The target is integration host factor subunit alpha.

Target sequence: MIVNALSKAIMAETLCDELKLNKPVAKEMVENFFEELRHALENGQHVKLSGFGNFTLRDKPQRPGRNPKTGEEIPVEARRVVTFKPGLKLKTKIEKIGK

Starting binder: SREEIIEFRDEQDREKKKNLRKAVKLYYEMQRSGDSKEARRLKREKRGYLAKAYVAFEIIQILDAKLDQ

Backbone model:
Amino acid sequence: MIVNALSKAIMAETLCDELKLNKPVAKEMVENFFEELRHALENGQHVKLSGFGNFTLRDKPQRPGRNPKTGEEIPVEARRVVTFKPGLKLKTKIEKIGK
Amino acid sequence: SREEIIEFRDEQDREKKKNLRKAVKLYYEMQRSGDSKEARRLKREKRGYLAKAYVAFEIIQILDAKLDQ
Repeated sequence: MIVNALSKAIMAETLCDELKLNKPVAKEMVENFFEELRHALENGQHVKLSGFGNFTLRDKPQRPGRNPKTGEEIPVEARRVVTFKPGLKLKTKIEKIGK
Repeated sequence: SREEIIEFRDEQDREKKKNLRKAVKLYYEMQRSGDSKEARRLKREKRGYLAKAYVAFEIIQILDAKLDQ
């Protein structure tokens, strides 16, 4: 699954709503976490969670975009995003439970 | 079964919250730390809990997709 702005937002909301963390602090904590993962992966390091899977990078190509306030077309730049890939053990457990 | 998916999802929700609580606790301990080496150690430990919480979040999303089928 590719990490995106919605995933970051939901994680930050959980910190605020359930754990009563100040909203700016929650957002900073989540953003810093994903930036640290991206940095490690860009340096060629593997980030594994034993028994669950690993984090990888995916390249997102440049695509058309638009400034929502002005309507001006501004291309969305190519970027690398963090994604989590479940390993075989986790996939197998989820499949067995779902049957 | 659907019931087993829901039970596993609830377990993952509890794991998510548990790990987030630990990360928040370490965040505040870092704020009170006067030793830069201890603060760096706490930061690494906090990052580990955030990673575990995020994985639980990802598992919940996978299970929610199955429940919507």

All structures and binding outcomes here are computed predictions, not measurements.

## Trial 1: A51W and Y54E

In binder helix 2, A51 touches target F33 and L49, while Y54 meets target V3, M11, F34 and F55. How do A51W and Y54E fare? Predicted binding is weaker. W51 adds target L37 and V47, and E54 hydrogen-bonds to target S7 but loses M11. Burying a charge among nonpolar residues may be the cost.

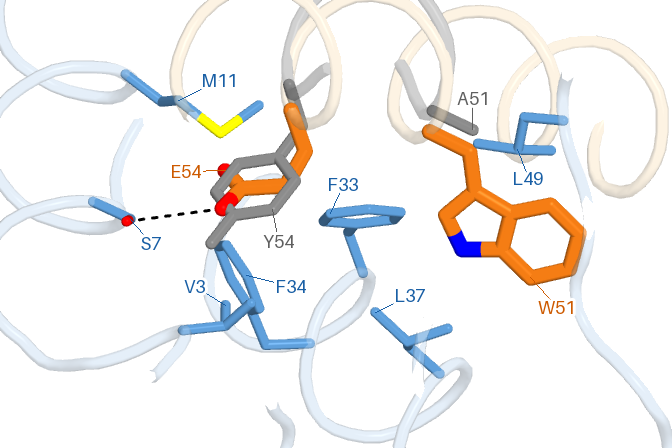
Y54E and A51W near target S7, M11 and F33, with old side chains gray, new ones orange and target residues blue. Throughout, dashed lines are the polar contacts of just the one model drawn; the text goes by what most predictions agree on, which may be fewer bonds.

## Trial 2: Y54A and E58L

What if Y54A shrinks that tyrosine while E58L replaces its helix 2 neighbor, which touches target M1 and F84? Predicted binding is far weaker, and no reliable complex emerges. Removing the ring plausibly leaves a cavity, though the pair cannot be separated here.

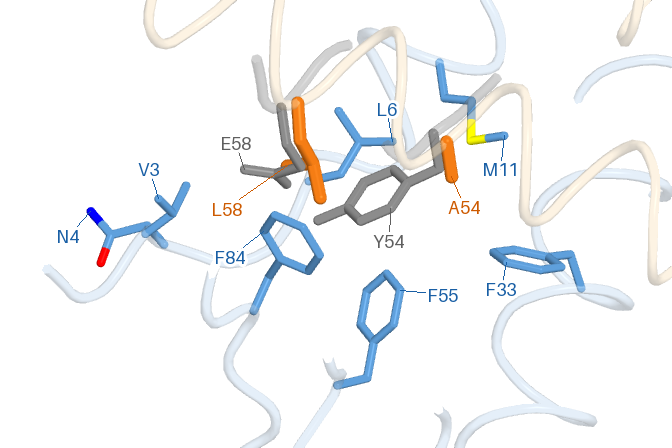
Y54A and E58L near target V3, M11, F55 and F84.

## Trial 3: K46M

Binder K46, in helix 2, has no lasting target contact. Does K46M make a difference? Predicted binding hardly changes. Methionine only grazes target M29, probably burying too little surface to matter.

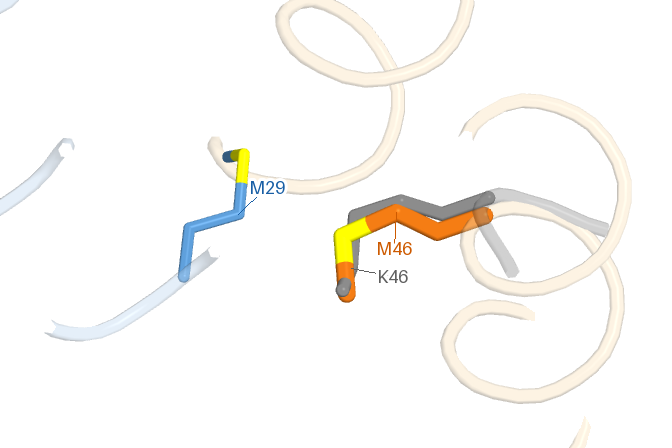
K46M beside target M29.

## Trial 4: F8L and L63Q

In binder helix 1, F8 rests against target K93 and I97; in helix 2, L63 brushes target I94. What follows from F8L and L63Q? Predicted binding is much weaker, with no dependable placement. Both reduce nonpolar surface, which may loosen the hold on the target's C-terminal end.

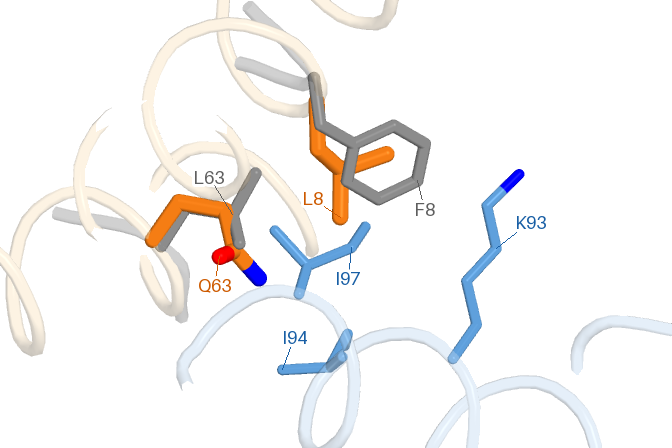
F8L and L63Q overlaid on the earlier design's pose, near target K93, I94 and I97.

## Trial 5: Y28V, V55I and E58Q

Binder Y28, in helix 1, touches target L21. In helix 2, V55 sits against target L49, F52 and F84, and E58 against M1 and F84. How do Y28V, V55I and E58Q do? The model predicts far weaker binding and cannot place the binder confidently. Crowding at 55 or lost packing at 28 could be responsible.

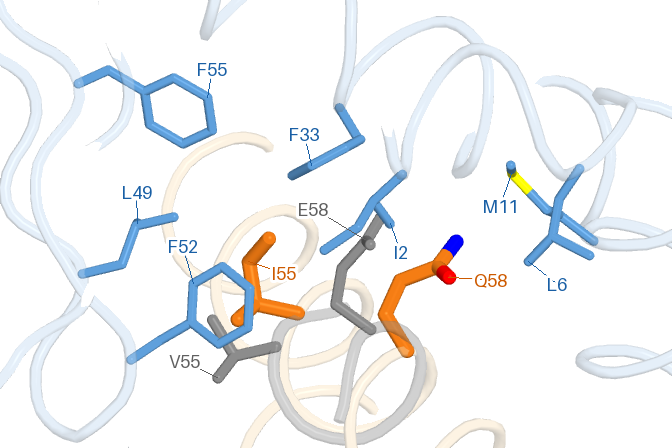
V55I and E58Q near target L49, F52 and F55.

## Trial 6: E58L

What does E58L do alone, where the glutamate meets target M1 and F84? Predicted binding is stronger, making this the best design so far. Leucine keeps both partners and probably suits their nonpolar side chains better than a carboxylate does. That points to Y54A as the problem in trial 2.

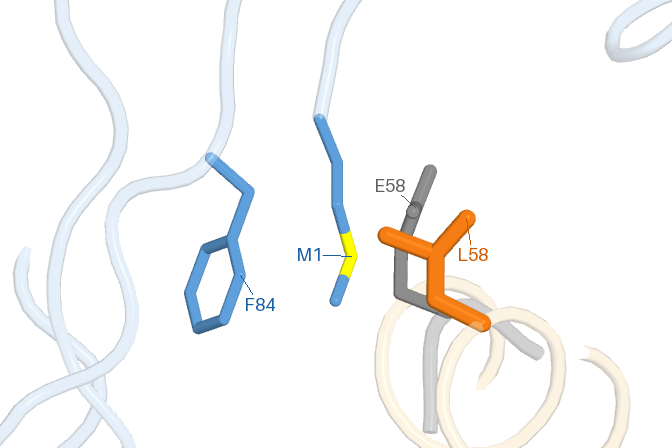
E58L with target M1 and F84.

## Trial 7: K46P and L63T

In binder helix 2, K46 now skims target E36, and L63 skims target I97. What happens with K46P and L63T? Predicted binding turns far weaker, and the arrangement becomes uncertain. Proline disrupts a helix's backbone hydrogen bonds and is a likely cause, although losing L63 may also matter.

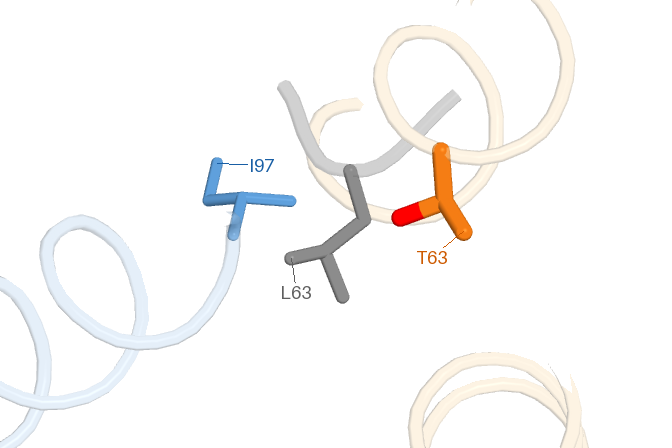
L63T near target I97.

## Trial 8: I5V and K43A

Binder I5, in helix 1, contacts target I97, and K43, in helix 2, forms a salt bridge with target E36. Do I5V and K43A shift the balance? Predicted binding is about the same, so neither is kept. V5 still reaches I97, while A43 loses the bridge, which therefore appears dispensable.

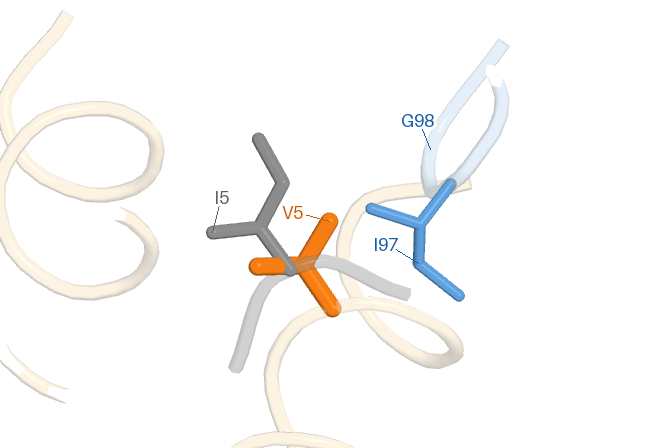
I5V near target I97 and G98.

## Trial 9: K52Y and A56Y

Binder K52 lies against target L49, while A56, also in helix 2, has no steady partner. How does the interface respond to K52Y and A56Y? Far weaker binding is predicted, without a trustworthy complex. One or both rings may crowd the interface.

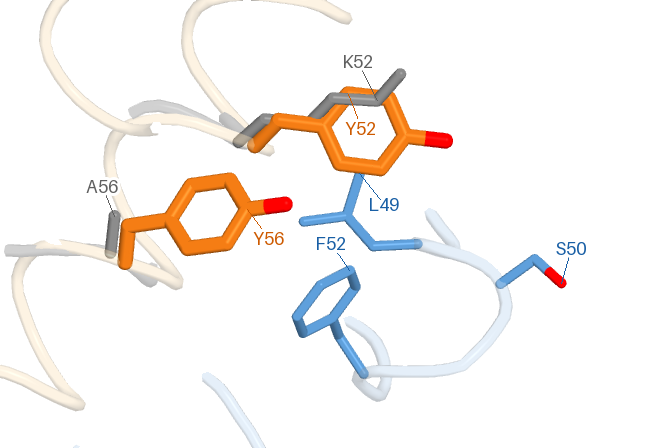
K52Y and A56Y overlaid on the earlier design's pose, near target L49, S50 and F52.

## Trial 10: S1G, K16Y and R47N

At the binder's N-terminus, S1 makes a backbone hydrogen bond with target K99. K16, in helix 1, touches target T14 and pairs with E18; R47, in helix 2, touches target F33. What do S1G, K16Y and R47N bring? Binding is predicted to be stronger, and all three join the best design so far.

G1 bonds to the backbone of target G98, as binder E4 now does. Y16 contacts target M11 and T14, hydrogen-bonding to the latter. N47 keeps F33 and hydrogen-bonds to target E36. These bonds may outweigh the lost salt bridge, but no single substitution can be credited.

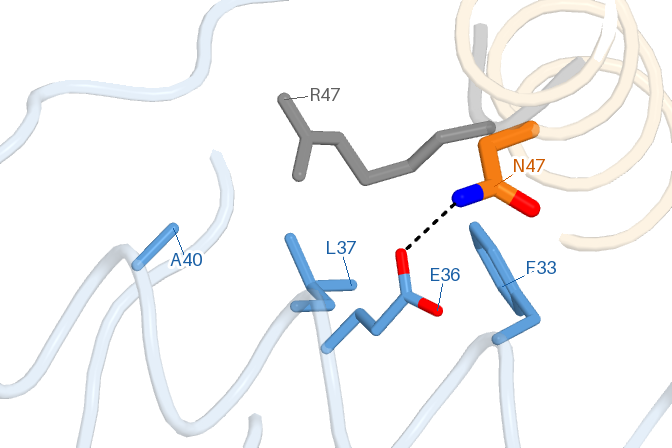
R47N near target F33, E36 and L37.

## Trial 11: Q61F

Q61, in binder helix 2, makes no consistent target contact. What does Q61F change? Predicted binding is much weaker, and the binder's position becomes unclear. The contacts offer no explanation.

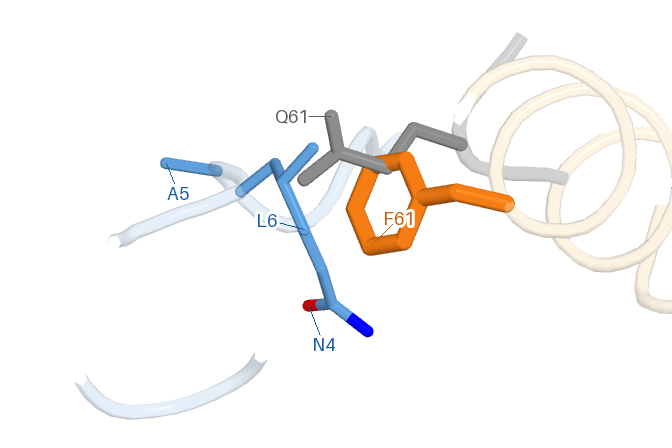
Q61F near target N4, A5 and L6.

## Trial 12: F57L and I62E

In binder helix 2, F57 meets target S7 and I10, and I62 meets target M1 and I94. Where do F57L and I62E lead? They give stronger predicted binding and enter the best design so far. L57 retains both partners; E62 keeps only M1. Binder Y16 gains a hydrogen bond to target I10's backbone, and Y54 reaches target S7. Perhaps the smaller leucine lets these neighbors settle closer, though its effect is not isolated.

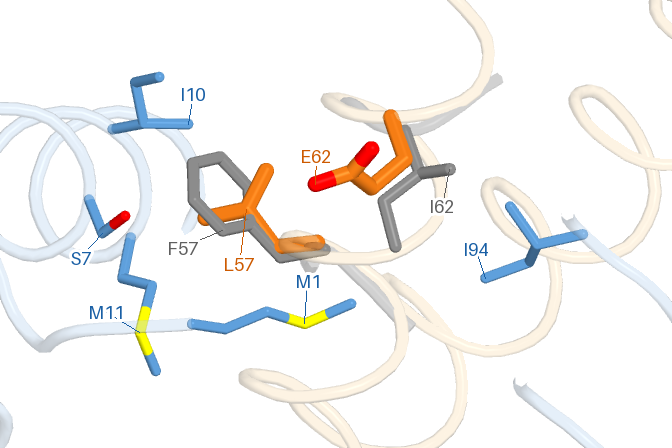
F57L and I62E near target M1, S7, I10 and I94.

## Trial 13: K37R and K46M

Neither K37 nor K46, both in binder helix 2, steadily touches the target. Do K37R and K46M matter? Predicted binding stays level, and both are set aside. R37 finds no regular partner and M46 again just brushes target M29, suggesting both are peripheral.

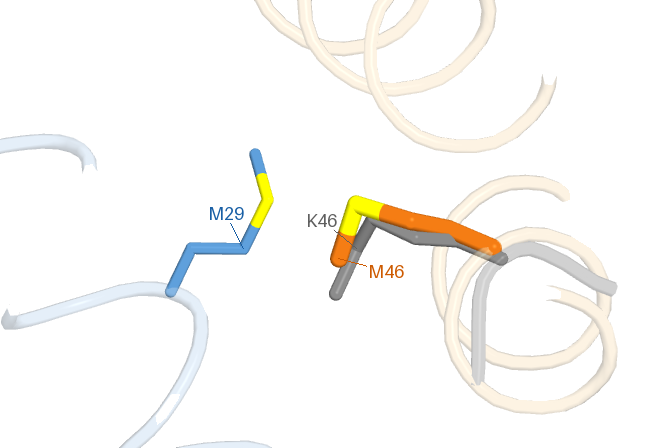
K46M next to target M29.

## Trial 14: I5Y and Y54F

Binder I5 touches target I97 and G98. Y54 sits among target V3, S7, M11, F34 and F55, hydrogen-bonding to V3's backbone. What comes of I5Y and Y54F? The prediction is for far weaker binding. Without a hydroxyl, F54 loses that bond and the S7 contact. Y5 bonds to G98's backbone, but binder G1 and E4 lose their bonds there. Either disruption could contribute.

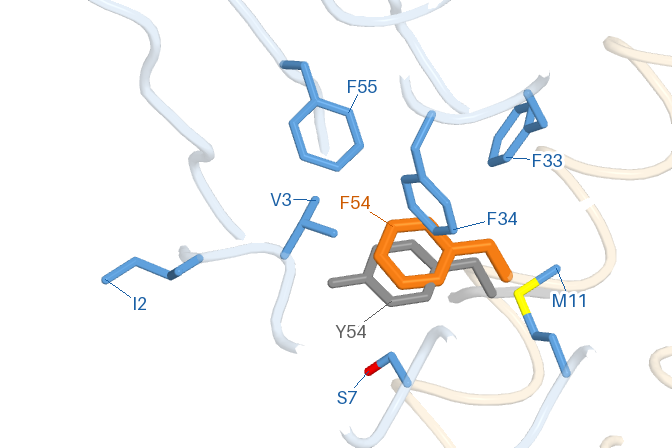
Y54F among target V3, S7, M11, F34 and F55.

## Trial 15: A56Y

How does A56Y fare alone, at a helix 2 position with no regular target contact? Predicted binding is essentially unchanged, so alanine stays. Y56 reaches target F52, but losses in binder helix 1, at E4, Y16 and Y28, may offset this. K52Y becomes the likelier culprit in trial 9, although the background has changed.

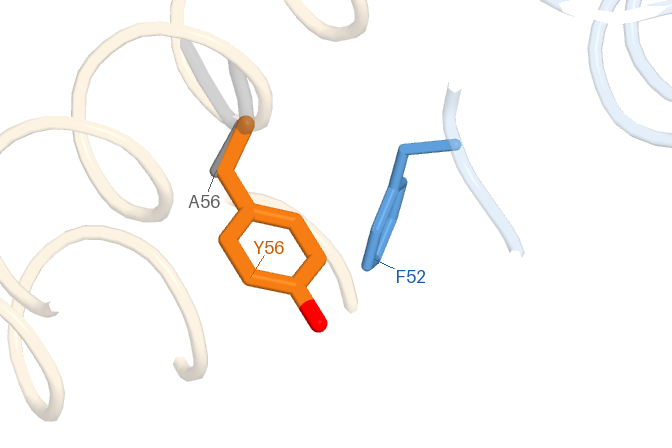
A56Y beside target F52.

## Trial 16: I5A, Y16F and N47G

Binder I5 contacts target I97 and G98, Y16 hydrogen-bonds to target I10 and T14, and N47 touches target F33. What is the effect of I5A, Y16F and N47G? Predicted binding comes out weaker. A5 and G47 scarcely reach I97 and F33, F16 packs without either hydrogen bond, and binder G1 and E4 release G98. The cost may be shared among them.

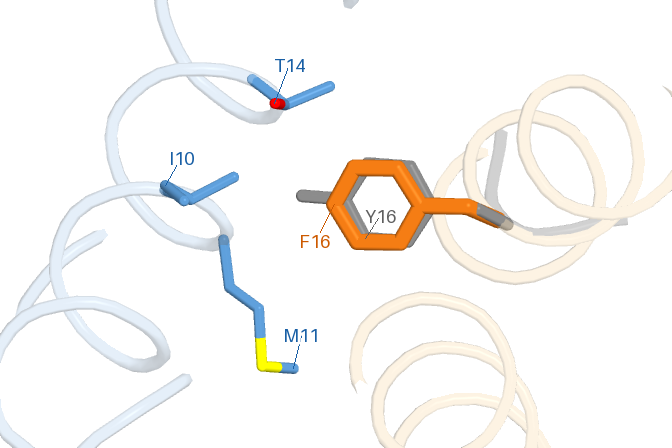
Y16F near target I10, M11 and T14.

## Trial 17: Y54Q

Binder Y54 bonds to target V3's backbone and contacts V3, S7, M11, F34 and F55. Can glutamine stand in, through Y54Q? The model predicts weaker binding. Q54 retains only M11 and F34. With the other variants here, this suggests the site prefers both a ring to fill it and a hydroxyl to anchor it.

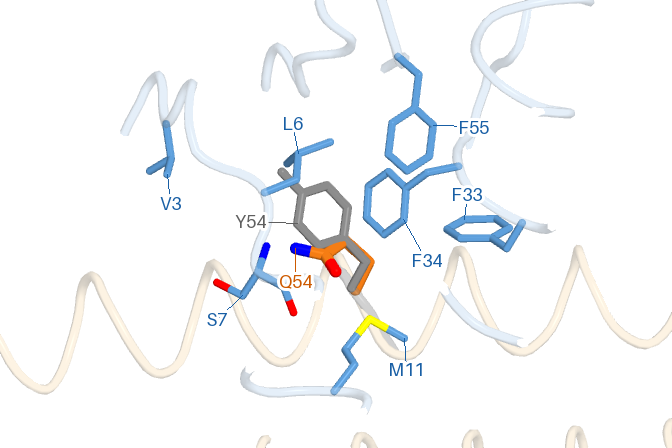
Y54Q among target V3, M11, F34 and F55.

## What the target wants

The best design comes from trial 12 and carries S1G, K16Y, R47N, F57L, E58L and I62E. Its predicted binding is far stronger than the starting binder's, with a confidently modelled interface.

Final binder: GREEIIEFRDEQDREYKKNLRKAVKLYYEMQRSGDSKEARRLKREKNGYLAKAYVALLIIQELDAKLDQ

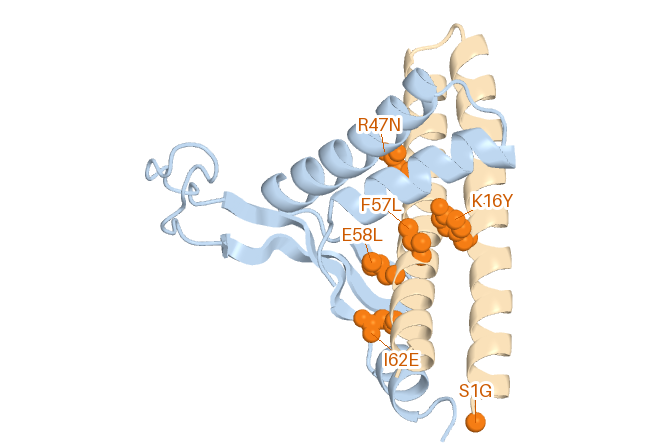
The final complex, with the target pale blue, the binder pale orange and side chains that differ from the start as orange spheres.

The predictions favor a largely nonpolar face on binder helix 2: L50, a small A51, V55 and I59 against target M29, F33, L49, F52, F84 and L90. The clearest preferences are tyrosine at 54, bonded to target V3, and leucine at 58 against target M1 and F84. L57 with E62 is favored as a pair.

On binder helix 1, the predictions favor isoleucine or valine at 5 and phenylalanine at 8 by target I97, and a hydrogen-bonding Y16 by target I10 and T14, though this evidence comes from combined substitutions. Binder L20, V24, Y27 and Y28 cover the target's nonpolar stretch from L15 to M29.

The predictions argue against replacing Y54 or putting phenylalanine at 61 and, less directly, against proline in helix 2, tyrosine at 52 or polar residues at 63. The salt bridge at 43 and new side chains at 37, 46 or 56 appear to offer little.